Q: What surface does this nanobody cover on its target, the U6 snRNA-associated Sm-like protein LSm3?

The target sequence: MADDVDQQQTTNTVEEPLDLIRLSLDERTYVKMRNDRELRGRLHAYDQHLNMILGDVEETIYKSTKQNIPMLFVRGDGIVLVAPPLRVG

The starting nanobody: QVQLQESGGGLVQAGGSLRLSCTASGRTSSIYEMGWFRQAPGKEREFVATVFLSLDDTDYADSVKGRFTISRDNAKNTVYLQMNSLKPEDTAVYYCAARAPNYDRRSGYIQYWGQGTQVTVSS

A model of the two together, with the target as the first chain:
């Protein structure tokens, strides 16, 4: 029963998808958008549709262009993925 | 699949410095964060430092702030941990970790681990 790639890889076993996002509340949260935009900001609020309020946001487009946005409303329908930082989870 | 390879560990005197490297290979384009954990004998693995690969956003454990600096070279899929002012308490196996999206779960992630590199700080 040894070994193999599975032992060097873990996944979060949170029972509900929104529970994972709740762990990110007030934490730096990674958000990947459908249009290859990446956002990193402190998660102030979210709802069941993944609409979010992020603070102190860094936005990167295609991994090169950066913008800093003090507060951003993010529509849930544009989100591909939301994940907590490495420290949490 | 992502593989992580650490290097740069070794033996160093207290007050000295070491620089660890971690290079990611395989399907690395989805990795959004990399960082370091460490595990001393008889202790649980603990967080050390992290950096988001598309952003200059870093974080550190309180025990290493001001002494350790994490940095990245995205062209090489490599992160570095510069460890200064080392103490015997920093002795541990240091593990690189990386996170990528888990598309089977919209809000999930996959975390990859390296095999570890030993850092020993003698007094």
């Amino acid at each position: 029963m040894a070994d193999d790639v599975d032992q060097q890889q873990t996944t979060n076993t949170v029972e509900e998808p929104l529970d994972l996002i709740r762990l990110s509340l007030d934490e730096r949260t990674y958000v990947k958008m459908r249009n290859d935009r990446e956002l990193r900001g402190r998660l102030h609020a979210y709802d069941q549709h993944l609409n979010m309020i992020l603070g102190d946001v860094e936005e990167t487009i295609y991994k090169s262009t950066k913008q800093n946005i003090p507060m951003l409303f993010v529509r849930g329908d544009g989100i591909v993925l939301v994940a907590p930082p490495l420290r949490v989870g | 699949q992502v593989q992580l390879q650490e290097s740069g560990g070794g033996l160093v005197q207290a007050g000295g410095s070491l620089r660890l490297s971690c290079t990611a290979s395989g399907r690395t384009s989805s990795i959004y964060e990399m960082g370091w954990f460490r595990q001393a004998p008889g202790k649980e693995r603990e967080f050390v430092a992290t950096v988001f690969l598309s952003l200059d956003d870093t974080d550190y454990a309180d025990s290493v702030k001001g002494r350790f600096t994490i940095s990245r070279d995205n062209a090489k899929n490599t992160v570095y941990l510069q460890m200064n002012s080392l103490k015997p308490e920093d002795t541990a196996v240091y593990y690189c970790a990386a996170r990528a999206p888990n598309y089977d779960r919209r809000s999930g992630y996959i975390q990859y681990w390296g095999q570890g590199t030993q850092v020993t700080v003698s007094s």

A: It covers part of the target's N-terminal stretch, a strand surface around Tyr30 and Arg40, and the C-terminal segment from Leu81 to Arg87. Numbering is sequential along each chain, without an antibody scheme. All structures and outcomes here are computed, and none is measured.

Q: With the binder swaps Asp56Leu in CDR2 and Tyr109Phe in CDR3, does the design retain, exceed or fall short of the starting binding?

A: It is predicted to fall short, and no reliable pose emerges. Asp56 forms a salt bridge with target Lys66, while Tyr109 hydrogen-bonds to target Asn12 and rests against Pro84. The swaps remove a charge and a hydroxyl, and either loss could matter.

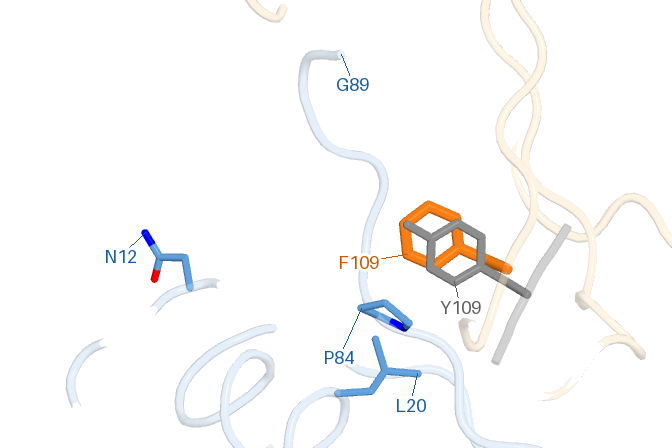
Tyr109Phe, with the old side chain gray, the new one orange, and target Asn12, Leu20 and Pro84 blue. Throughout, dashed lines are the polar contacts of just the one model drawn; the description keeps to bonds found in a majority of the models.

Q: How would you categorise Tyr32Phe in CDR1 with Ser54Arg in CDR2: affinity-enhancing, reducing or neutral?

A: Enhancing, as predicted. Phe32 keeps tyrosine's contacts with target Tyr30 and Ala83 and adds Leu81. Ser54 only grazes the target, whereas the longer, positive Arg54 pairs with its Glu38. The pose shifts and binder Glu33 loses a hydrogen bond, so credit is hard to assign. This design becomes the parent sequence, the one to beat.

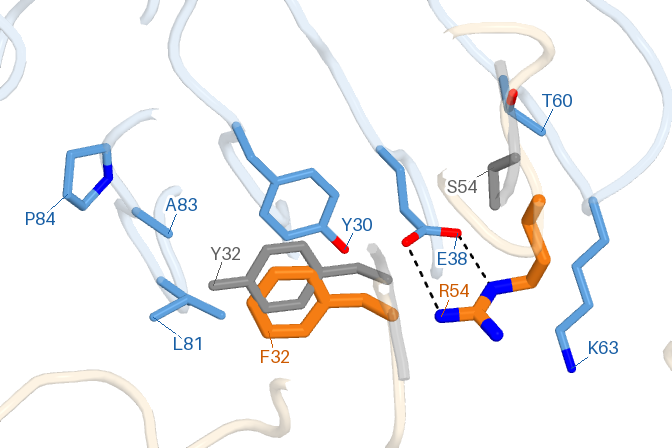
Ser54Arg and Tyr32Phe with target Tyr30, Glu38, Leu81 and Ala83.

Q: Does Asp57Gly in CDR2 tighten or loosen binding?

A: Seemingly neither, in the model, so the parent sequence stays. Asp57 bridges to target Arg28 and Arg40 but sits near the similarly charged Glu58. Glycine gives up both attraction and repulsion and makes a backbone hydrogen bond to Glu58, which may even things out.

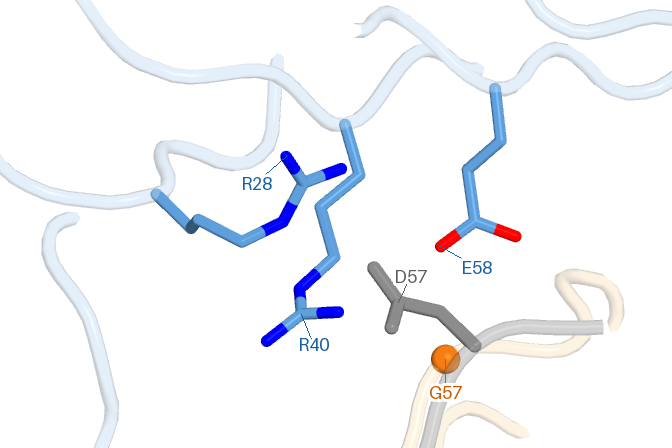
Asp57Gly with target Arg28, Arg40 and Glu58.

Q: Is Asp57Asn with Arg99Asn in CDR3 likely to strengthen binding?

A: No, it is predicted to weaken it greatly, leaving no dependable pose. Arg99 hydrogen-bonds to the backbone of target Pro84 and lies against Leu86, a reach asparagine probably lacks. Since position 57 tolerates glycine, suspicion falls on losing Arg99, though the pair cannot prove it.

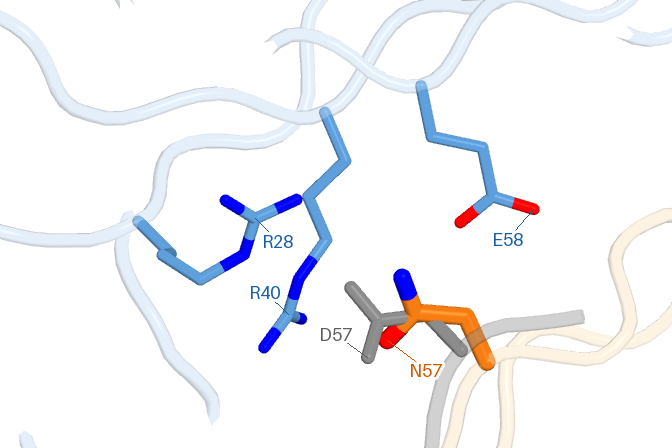
Asp57Asn laid onto the parent pose, with target Arg28, Arg40 and Glu58.

Q: Would one anticipate poorer binding from Leu55Ser in CDR2 with Ser107Tyr in CDR3?

A: No, better binding is expected. Ser107 offers a backbone hydrogen bond to target Glu16. Tyr107 instead settles against the target's hydrophobic Pro17, Leu50 and Ile79, and pairs backbone to backbone with Val80 and Val82, much as a strand would. Ser55 trades leucine's packing around target Tyr30 and Thr60 for a backbone hydrogen bond to Lys66. The pose shifts again, and both swaps enter the parent sequence.

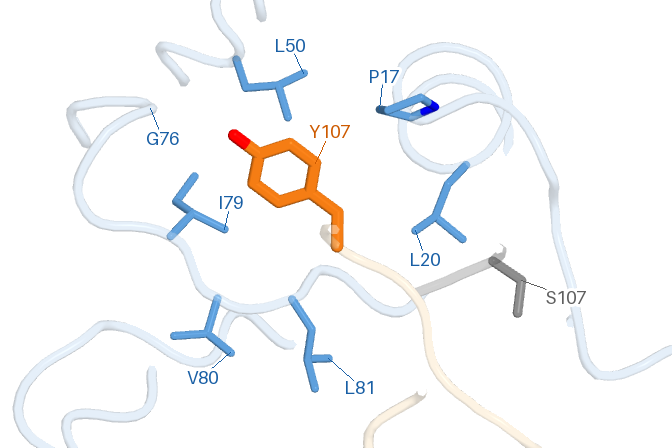
Ser107Tyr, with the old binder laid onto the new pose, beside target Pro17, Leu50, Ile79 and Val80.

Q: Does Arg99Ile with Ile110Tyr, both in CDR3, retain, exceed or fall short of the parent's binding?

A: It falls far short in the prediction, without a trustworthy pose. Isoleucine's side chain cannot donate Arg99's hydrogen bonds to the backbone of target Pro84 and Pro85. Ile110 has no stable contact to lose, although tyrosine's bulk could also interfere.

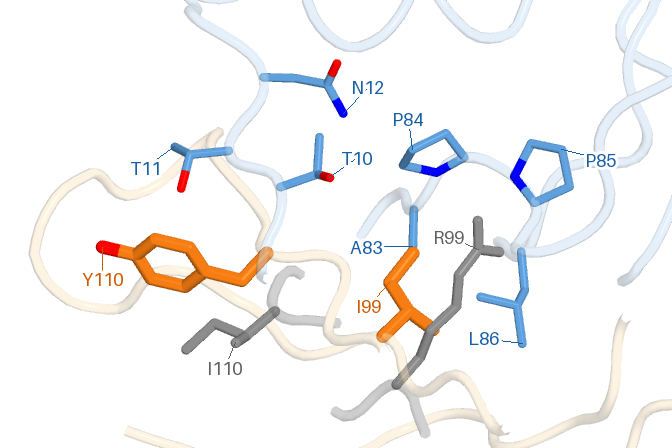
Arg99Ile and Ile110Tyr with target Thr10, Pro84, Pro85 and Leu86.

Q: Which category fits Gly35Arg in CDR1 with Asp57Tyr?

A: Strongly affinity-reducing, by prediction, and the pose is uncertain. Gly35 just brushes target Leu86, so arginine may crowd a greasy spot with a large charged group. Tyrosine also forfeits Asp57's salt bridges, now with target Arg40 and Lys66.

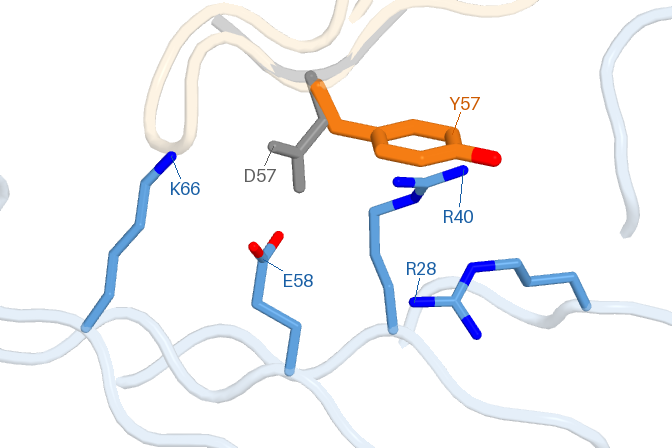
Asp57Tyr laid onto the parent pose, with target Arg40, Glu58 and Lys66.

Q: Is binding tighter or looser with Thr50Met and Phe52Thr in CDR2?

A: Much looser, by the look of the model, which settles on no convincing pose. Thr50 touches target Leu86, and Phe52 lies against target Tyr30 and Arg40. Threonine cannot supply that flat aromatic face, and methionine may be too long beside Leu86.

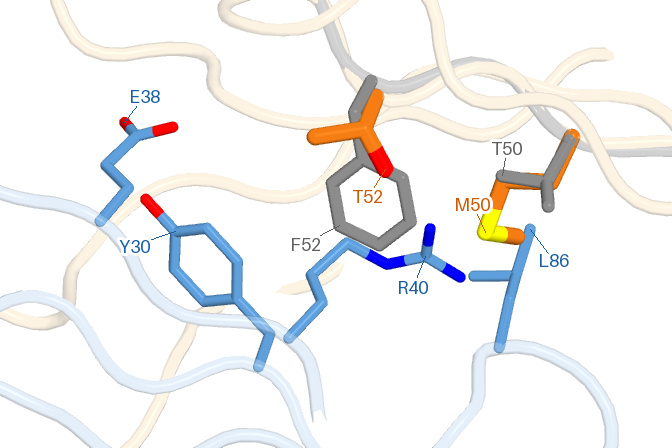
Phe52Thr and Thr50Met laid onto the parent pose, with target Tyr30, Arg40 and Leu86.

Q: Is Arg54Ser with Pro101Val in CDR3 likely to strengthen binding?

A: No, it is predicted to be about neutral, and neither swap is kept. Serine loses Arg54's salt bridge with target Asp36, but escapes repulsion from Lys32 and hydrogen-bonds to Glu38. Val101 keeps proline's contact with target Leu81 and adds Lys32. Arginine thus looks dispensable, unless valine is compensating.

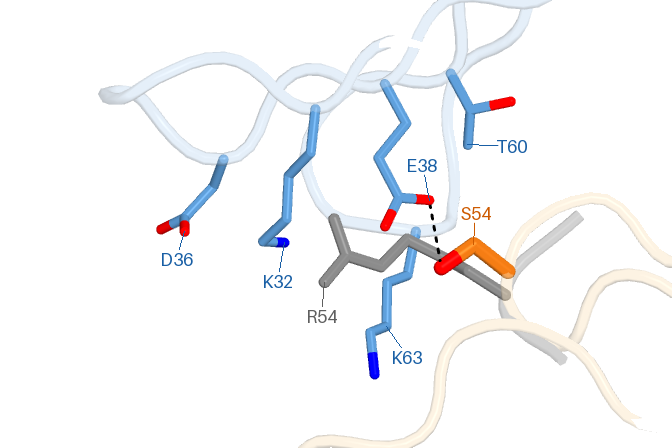
Arg54Ser with target Lys32, Asp36, Glu38 and Lys63.

Q: Would one anticipate weaker binding from Gly108Leu in CDR3?

A: No, stronger binding is expected. Glycine hardly reaches target Leu20 and Leu81, while leucine nestles against Glu15, Pro17 and Leu20. Covering this largely nonpolar patch apparently outweighs the salt bridge lost between binder Arg105 and target Glu15. Leu108 joins the parent sequence.

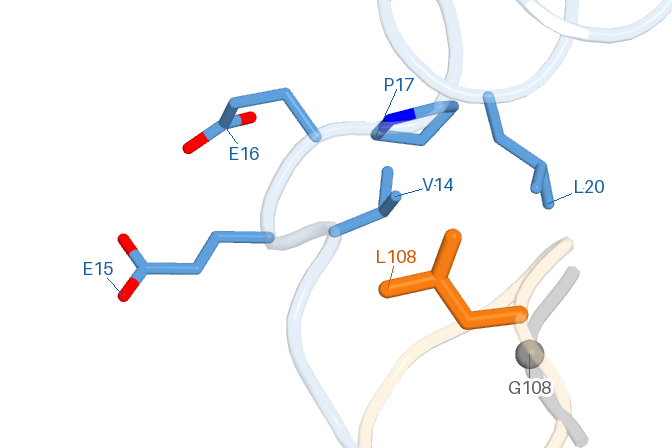
Gly108Leu with target Glu15, Pro17 and Leu20.

Q: Does Asp56Gly retain, exceed or fall short of that binding?

A: It is predicted to retain it, and the parent sequence stands. In this pose Asp56 merely skims target Ser64, and glycine makes no lasting contact, so there seems little to lose. A backbone hydrogen bond between binder Gln111 and target Thr11 disappears without evident cost.

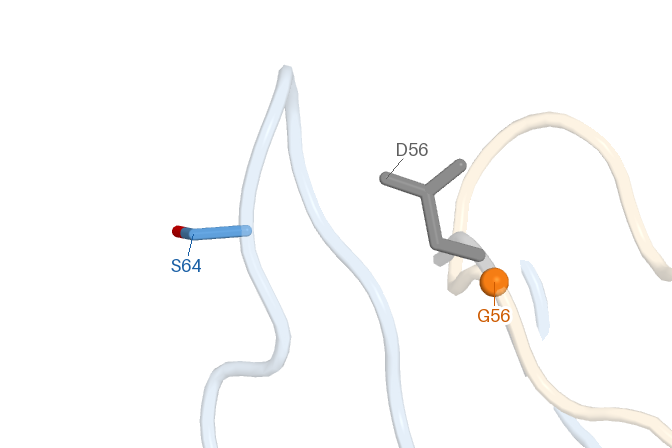
Asp56Gly with target Ser64.

Q: How would you categorise Leu108Phe with Tyr109Gln?

A: As affinity-reducing, in the prediction. Phe108 still covers target Pro17 and Leu20, but Gln109 scarcely meets Ala83, where tyrosine lies across Leu20, Ala83 and Pro84. Losing that ring is a plausible cause, though contacts elsewhere also go, including binder Thr50's with target Leu86.

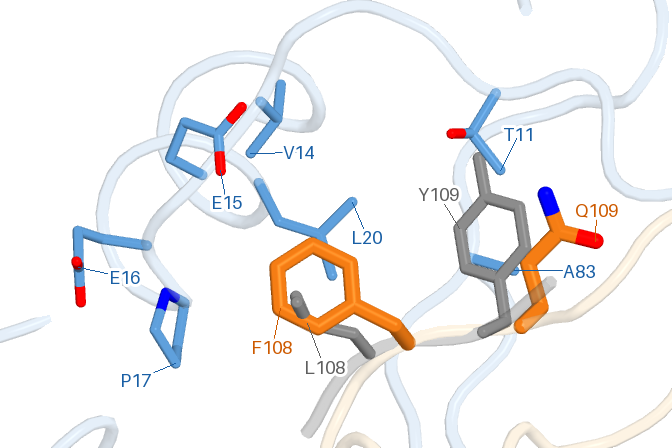
Leu108Phe and Tyr109Gln with target Val14, Pro17, Leu20 and Ala83.

Q: Does Phe32Tyr tighten or loosen binding?

A: It loosens it, by the look of the model. Tyrosine keeps target Tyr30 and Leu81 but loses Ala83, suggesting that the hydroxyl suits this nonpolar site poorly. This lone reversal supports a contribution from Phe32 in its own right.

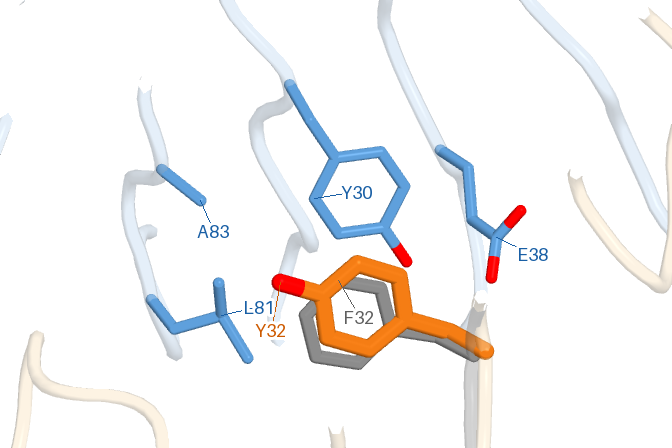
Phe32Tyr with target Tyr30, Leu81 and Ala83.

Q: Is Pro101Ala with Tyr112Asp in CDR3 likely to strengthen binding?

A: No, it is probably neutral according to the prediction, so neither is adopted. Alanine nearly loses proline's contact with target Leu81, and aspartate gives up tyrosine's with target Thr10. Two nearby backbone hydrogen bonds to target Gln9 and Thr11 also go, implying that these contacts contribute little.

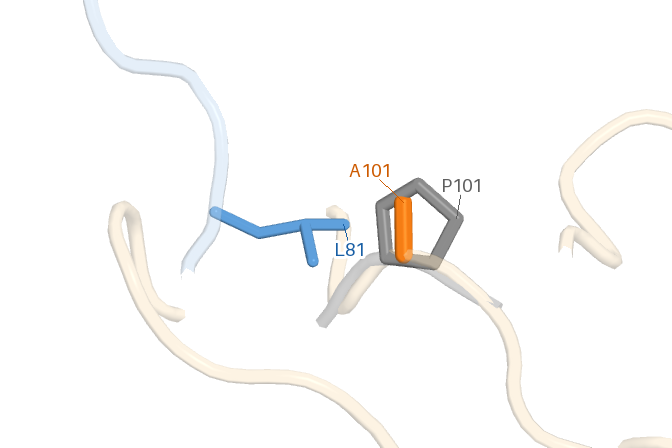
Pro101Ala with target Leu81.

Q: Would one anticipate poorer binding from Phe52Trp?

A: Yes, weaker binding is expected. Both rings rest on target Tyr30 and Arg40, so the contacts do not explain the drop. The larger indole may simply fit less well.

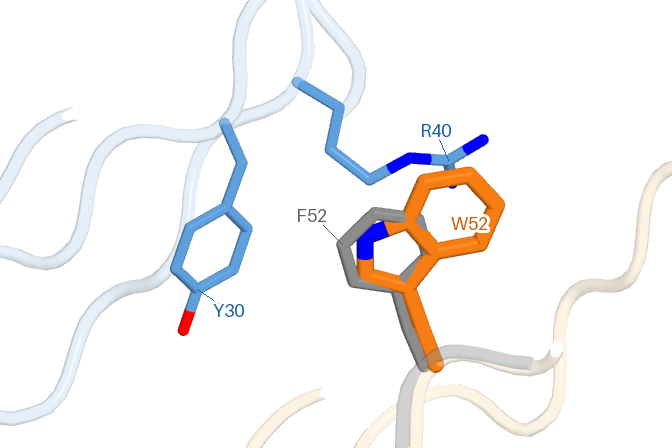
Phe52Trp with target Tyr30 and Arg40.

Q: Does Arg105Val with Ile110Met, both in CDR3, retain, exceed or fall short of the parent's binding?

A: It is computed to fall far short, with no credible pose. Arg105 forms a salt bridge with target Glu16 and hydrogen-bonds to the backbone of Glu15, and valine's side chain can do neither. Ile110 now touches target Thr10, so its replacement may share the blame.

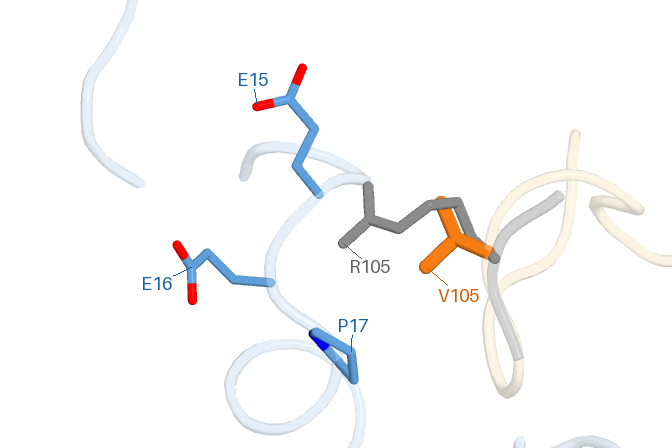
Arg105Val with target Glu15, Glu16 and Pro17.

Q: Which category fits Tyr109Lys with Tyr112Ala?

A: Strongly affinity-reducing, as modelled, and the binder finds no reliable placement. Lysine puts a charge where Tyr109 covers the target's nonpolar Leu20, Ala83 and Pro84. Alanine removes the ring beside target Thr10, but position 112 tolerates aspartate in another pair, making Tyr109 the likelier loss.

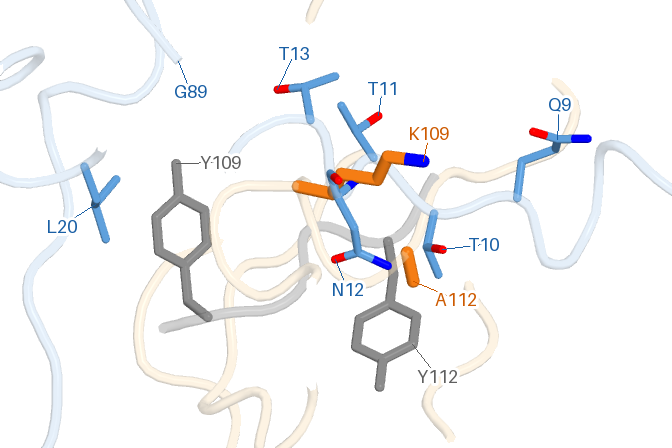
Tyr109Lys and Tyr112Ala laid onto the parent pose, with target Thr10, Asn12 and Leu20.

Q: Is binding tighter or looser with Ser55Thr and Asp57Asn?

A: Looser, the model suggests. Thr55 still touches target Thr60 but lacks serine's backbone hydrogen bond to Lys66. Asn57 replaces salt bridges to target Arg40 and Lys66 with hydrogen bonds to Glu58 and Lys66. Either swap could be responsible, and glycine's tolerance at 57 in an earlier pose cautions against blaming charge alone.

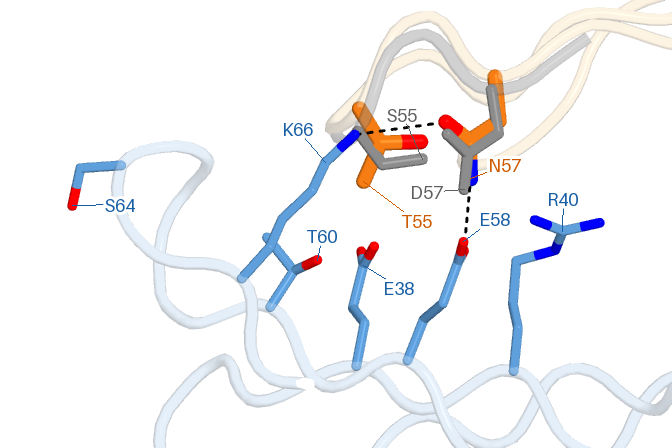
Asp57Asn and Ser55Thr with target Arg40, Glu58, Thr60 and Lys66.

Q: Which design comes out best overall?

A: The one carrying Tyr32Phe, Ser54Arg, Leu55Ser, Ser107Tyr and Gly108Leu. It has a confidently modelled interface and is predicted to bind far better than the start.

Its sequence: QVQLQESGGGLVQAGGSLRLSCTASGRTSSIFEMGWFRQAPGKEREFVATVFLRSDDTDYADSVKGRFTISRDNAKNTVYLQMNSLKPEDTAVYYCAARAPNYDRRYLYIQYWGQGTQVTVSS

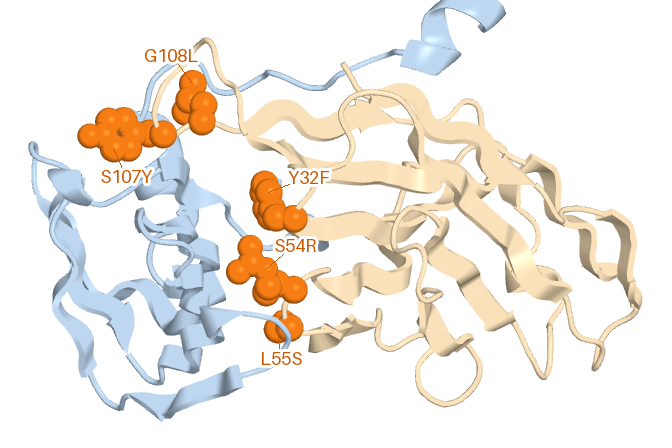
The whole final complex, with the target pale blue, the binder pale orange, and side chains that differ from the start as orange spheres.

Q: What does this target want from a binder?

A: The predictions favor hydrophobic coverage from CDR3: Tyr107 against target Pro17, Leu50 and Ile79 with its backbone paired to the strand, leucine at 108 over Pro17 and Leu20, and Tyr109 across Leu20, Ala83 and Pro84. Around target Tyr30, they favor phenylalanine at binder positions 32 and 52, over tyrosine and tryptophan respectively.

They also favor keeping Arg99 for the target's backbone at Pro84, Arg105 for its Glu16, and Ser55 and Asp57 near its Lys66, although that evidence comes from paired swaps. Binder positions 54, 56, 101 and 112 look more forgiving. The changes to avoid, again judging from pairs, are replacing Tyr109, shortening either of those arginines, and adding bulk at binder positions 35 and 50 beside target Leu86.